# Minibinder design against an SMI1/KNR4 family protein

A helix-borne tryptophan is the most distinctive residue of this site on a bacterial SMI1/KNR4 family protein, whose surface also includes strands and loops. The binder is a helical miniprotein of 78 residues. All structures and outcomes here come from computation, not measurement, and real binding may differ.

Target: MGSLKNLKSRILELGDEFSYVDAAENAADLMSVNDFEQHCGFRLCDDLVEFVCALGMIAIKISPEILSNLKENDSQINEIYVYGISKGKTPEWMKLKDFNAESVCFFEQGESKAYVDIDGVVFTDEGKFDGDMYDFIISKIDELEEKYSRLIPQNTQI

Starting binder: SEEFFEALKKIFIQFSGKEIFELLEIFNKEKRRVLRAIQKPGQSPFSQEQLEAMEAFLSRVLKTLYEALEEVPEALAQ

At the start, the binder's helix 2 runs along target L12, D16 and the strand from F18 to D22, with binder F21 against the target's tryptophan, W93. Helix 3 meets target D22, A23, E25 and N26. Each trial makes swaps in the template, meaning the best binder so far. Both chains have an E25, so its owner is always specified.

## K29R and L62S

Per the model, K29R with L62S probably impairs recognition of the target. In the template, binder K29 hydrogen-bonds to the backbone of target D16, and binder L62 rests against target E25. Arginine keeps the charge, while serine gives up nonpolar bulk. The variant has no reliable pose, so the cause is unclear.

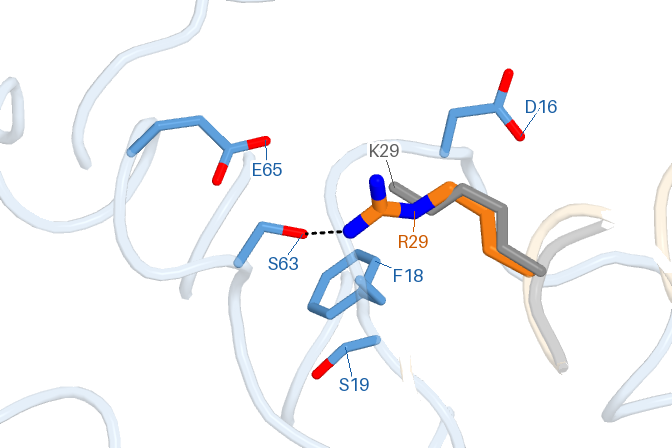
K29R (old side chain gray, new orange) with target D16, S19, S63 and E65 (blue). Each close-up shows one of several predicted models, with close polar atoms joined by dashes; the text goes by what most predictions agree on, which may be fewer bonds.

## R36E and Y66D

With R36E and Y66D, the binder is predicted to bind far more weakly than the template. Binder R36 normally forms a salt bridge with target D16, and binder Y66 covers target D22, A23 and N26. The variant cannot be placed with confidence, but both new acids plausibly face repulsion from the target's aspartates.

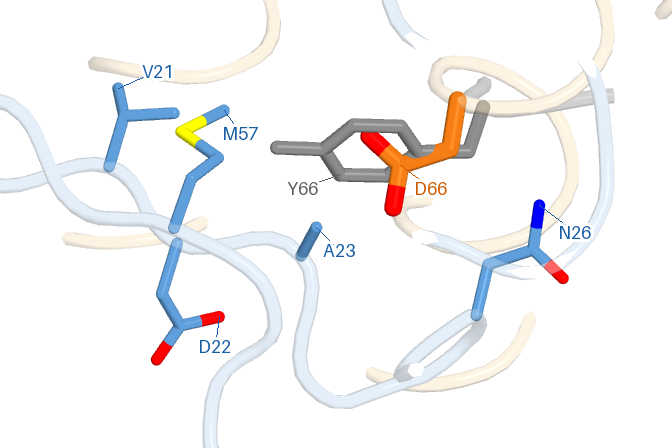
Y66D with target D22, A23 and N26.

## E25V and R36K

Versus the template, the E25V and R36K variant is probably the weaker binder in the model. Valine cannot reproduce binder E25's hydrogen bond to target S19 or its salt bridge with target K61. Lysine stays positive but lacks arginine's broad hydrogen-bonding head. With the pose uncertain, either swap could be responsible.

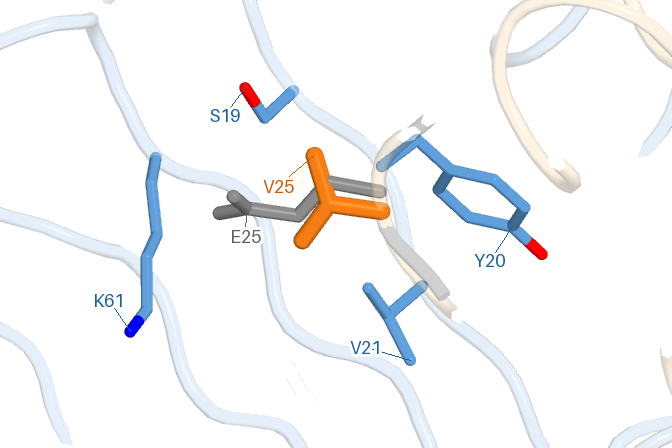
E25V with target S19, V21 and K61.

## F46Y and E70S

One would expect the F46Y and E70S variant to bind more tightly than the template. Binder position 46, in a loop, makes no lasting target contact either way. Binder E70 hydrogen-bonds to target N26, whereas S70 bonds to the backbone of target K89. Binder Y66 trades its backbone bonds to target D22 and A23 for contacts with M57 and S86. The smaller serine may let helix 3 settle differently, though neither swap is tested alone. Both enter the template.

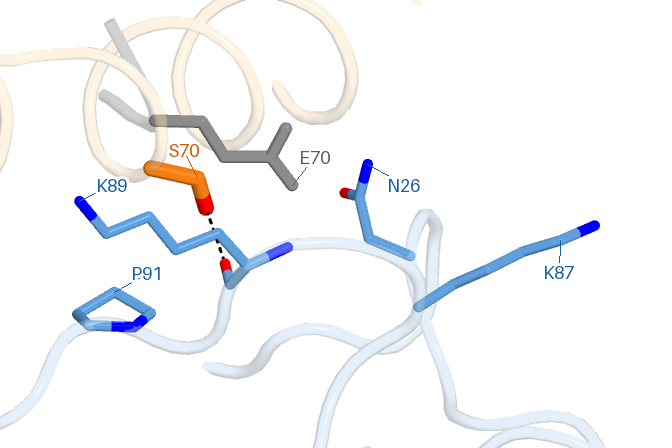
E70S with target N26, K89 and P91.

## E25I

Per the model, E25I probably impairs recognition severely. Isoleucine still touches target S19 and V21, but loses the hydrogen bond to S19 and the salt bridge with K61. Binder Y66 and S70 also lose contacts. A short, branched side chain seems unable to reach K61 or to make up for leaving it.

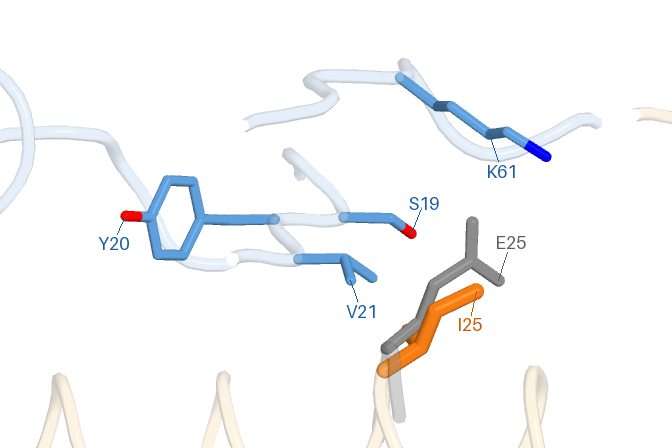
E25I with target S19, V21 and K61.

## A37I and K63Y

The binder carrying A37I and K63Y is predicted to bind more weakly than the template. Binder position 37 stays out of steady contact. Y63 lies against target E25 as K63 does, but offers that acid no positive charge, which may matter. Binder Y66 also lets go of target M57.

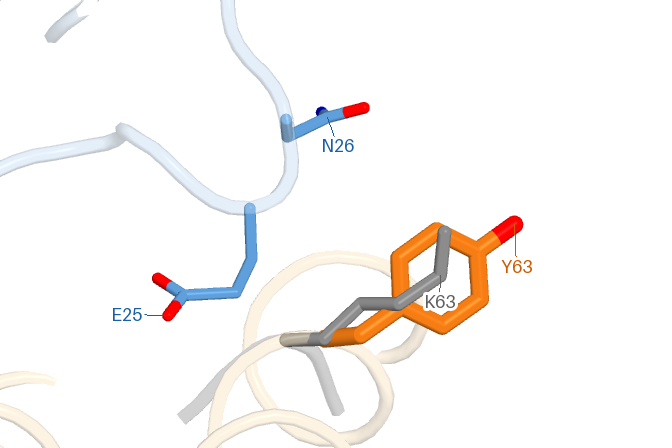
K63Y with target E25 and N26.

## E67Y

Versus the template, E67Y is probably the weaker binder, as modelled. Binder E67 only grazes target N26, and tyrosine finds no steady partner. Binder S70 loses its hold on target K89, so the cost may be indirect.

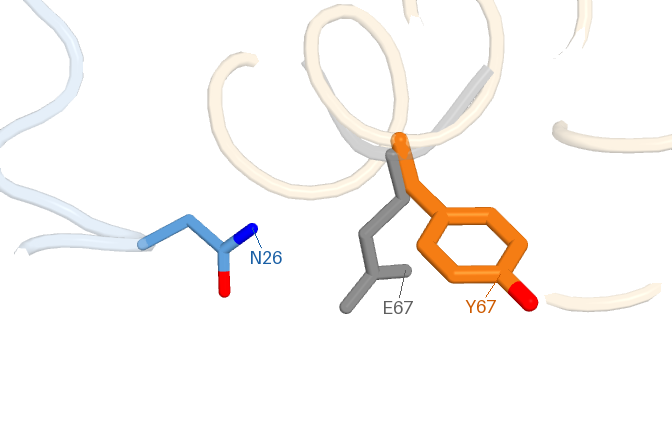
E67Y with target N26.

## L35H and Y66T

One would expect the L35H and Y66T variant to bind far more weakly than the template. Histidine gives up binder L35's hydrophobic contact with target L12. Threonine retains only target N26 from a patch that includes A23, M57, S86 and P91. Binder R32 also loses its bonds to the target backbone, and binder R36 its salt bridge, suggesting that both helices sit less well.

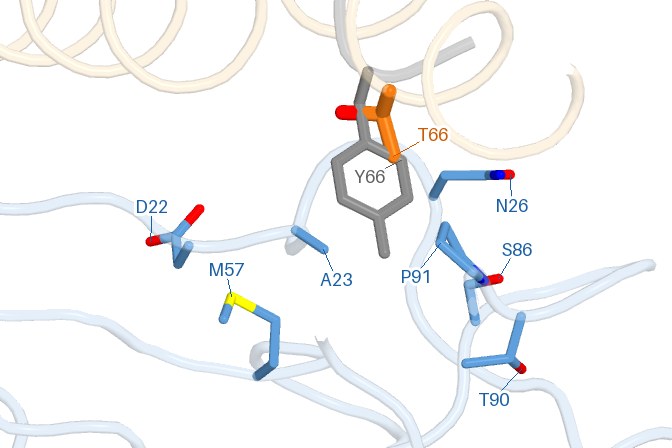
Y66T with target A23, N26, M57, S86 and P91.

## R36W and S59V

Per the model, R36W with S59V probably does great harm to recognition. In the template, binder R36 bonds to the backbone of target L12 and L14 and pairs with D16, while binder S59 hydrogen-bonds to target E25. No dependable pose emerges. Tryptophan's missing charge and valine's missing hydroxyl are both plausible causes.

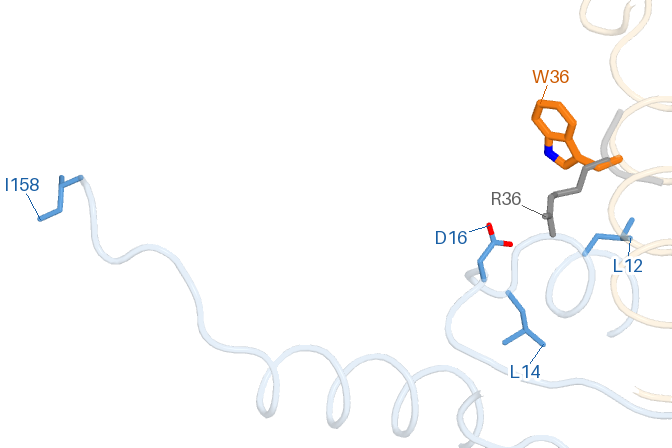
R36W with target L12, L14 and D16.

## Y66W

With Y66W, the binder is predicted to bind more strongly than the template. Tryptophan keeps tyrosine's contacts with target A23, N26 and M57, leaves S86 and P91, and reaches W93 and M94. It also hydrogen-bonds to the backbone of target D22. The larger ring probably fills this partly hydrophobic patch better, outweighing binder S70's lost contact with target K89. W66 joins the template.

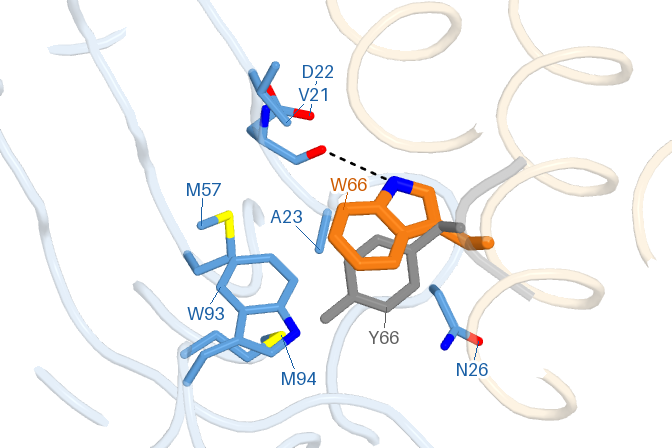
Y66W with target D22, M57, W93 and M94.

## K29R

Versus the template, K29R is probably an equally good binder, by prediction. Arginine keeps lysine's hydrogen bond to target S63 and exchanges the bond to target D16's backbone for a salt bridge with target E65. The trade appears even, and K29 stays. This points to L62S as the likelier problem in the first trial, although the template has since changed.

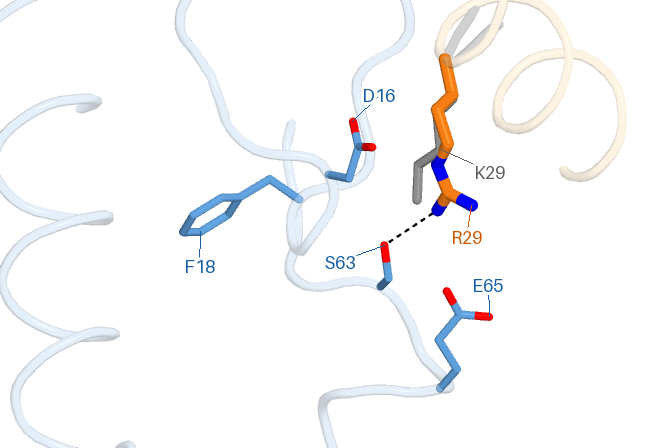
K29R with target D16, S63 and E65.

## L24H and R33K

One would expect the L24H and R33K variant to bind much more weakly than the template. Histidine keeps binder L24's contact with target V21 and adds a hydrogen bond to the backbone of target D22. The shorter K33 hardly reaches target D16, losing arginine's salt bridge, and binder K29 parts from target S63. These losses, or a polar ring against valine, may outweigh the new bond.

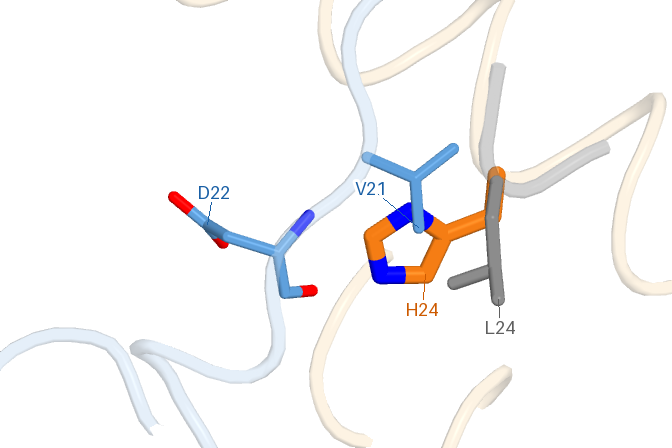
L24H with target V21 and D22.

## R36N and W66R

Per the model, R36N with W66R probably impairs recognition sharply. Asparagine cannot replace binder R36's salt bridge with target D16, and R66 brings a charge where tryptophan meets target M57, W93 and M94. Both look like poor matches, but no trustworthy pose is available to confirm it.

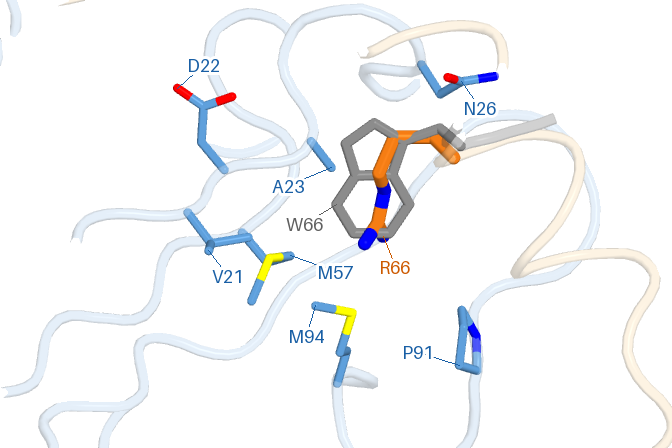
W66R with target D22, M57 and M94.

## E25T and K29I

The binder carrying E25T and K29I is predicted to bind far more weakly than the template. T25 only brushes target S19 and V21, without glutamate's bonds to S19 and K61. I29 cannot make lysine's hydrogen bonds to target D16 and S63, and binder W66 slips off target W93 and M94. Both replacements are probably too short for this surface.

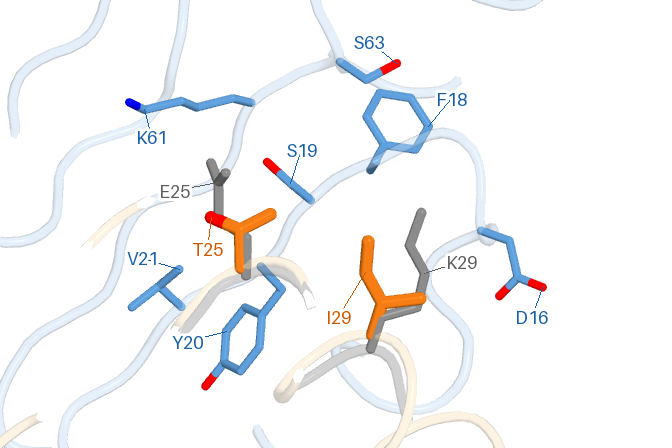
E25T and K29I with target D16, S19, V21, K61 and S63.

## E25Y and P73L

Versus the template, the E25Y and P73L variant is probably the stronger binder in the model. Tyrosine gives up glutamate's polar bonds but lies across target S19, Y20, V21 and K61, and binder E22 takes over the K61 salt bridge. L73 rests on target K89, T90 and P91, where proline has no steady contact. Binder L69 and S70 also engage that loop, though binder W66 leaves target W93. Broader packing is a likely explanation, but the credit cannot be divided. Both swaps enter the template.

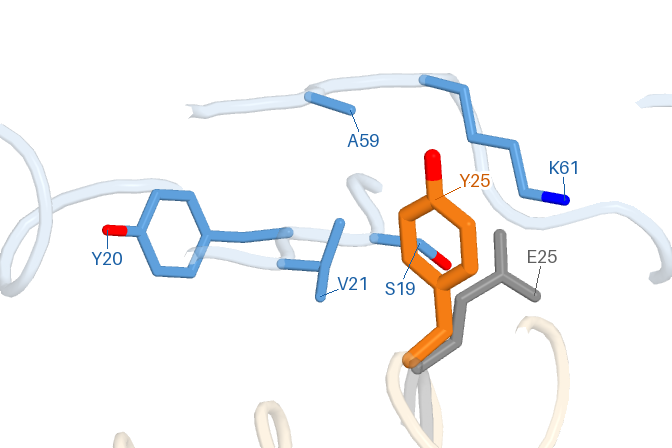
E25Y with target S19, Y20, V21 and K61.

## Y25S and S70W

One would expect the Y25S and S70W variant to bind more weakly than the template. S25 scarcely meets the target strand that tyrosine covers, and binder E22 loses its salt bridge with target K61. W70 touches target K89 without serine's hydrogen bond to its backbone. Either change could account for the decline.

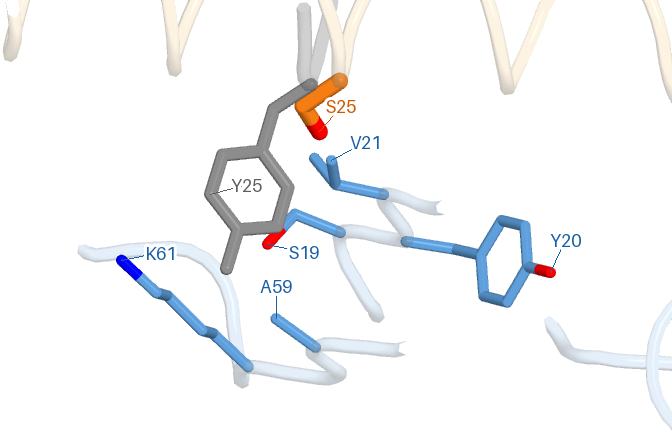
Y25S with target S19, Y20, V21 and K61.

## The resulting binder

The best design carries E25Y, F46Y, Y66W, E70S and P73L. It is predicted to bind far better than the starting binder, with a confidently modelled interface.

Final binder: SEEFFEALKKIFIQFSGKEIFELLYIFNKEKRRVLRAIQKPGQSPYSQEQLEAMEAFLSRVLKTLWEALSEVLEALAQ

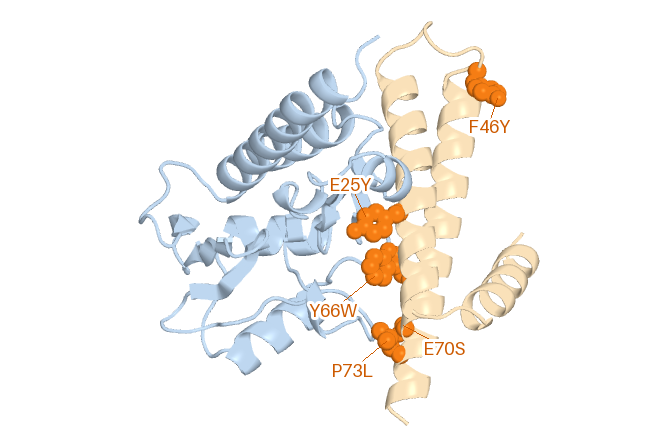
The final complex, with the target pale blue, the binder pale orange and side chains changed from the start as orange spheres.

## What the target wants

On binder helix 2, the predictions favor arginines at 32, 33 and 36 facing the target's L12 to F18 stretch, with R33 and R36 pairing with D16. Binder F21, L24 and L35 supply hydrophobic contacts with target W93, V21 and L12. Position 29 accepts lysine or arginine. Position 25 appears to need enough reach to meet target K61, as glutamate or tyrosine does.

On helix 3, they favor a large aromatic at 66, with tryptophan over tyrosine as the clearest single gain. Binder S59, L62 and K63 surround target E25, while S70 and L73 engage the target's K89 to P91 loop.

They disfavor short side chains at binder position 25, small or charged ones at 66, tyrosine at 67 and replacement of R33 or R36. Much of this evidence comes from paired swaps, so the individual preferences remain inferences.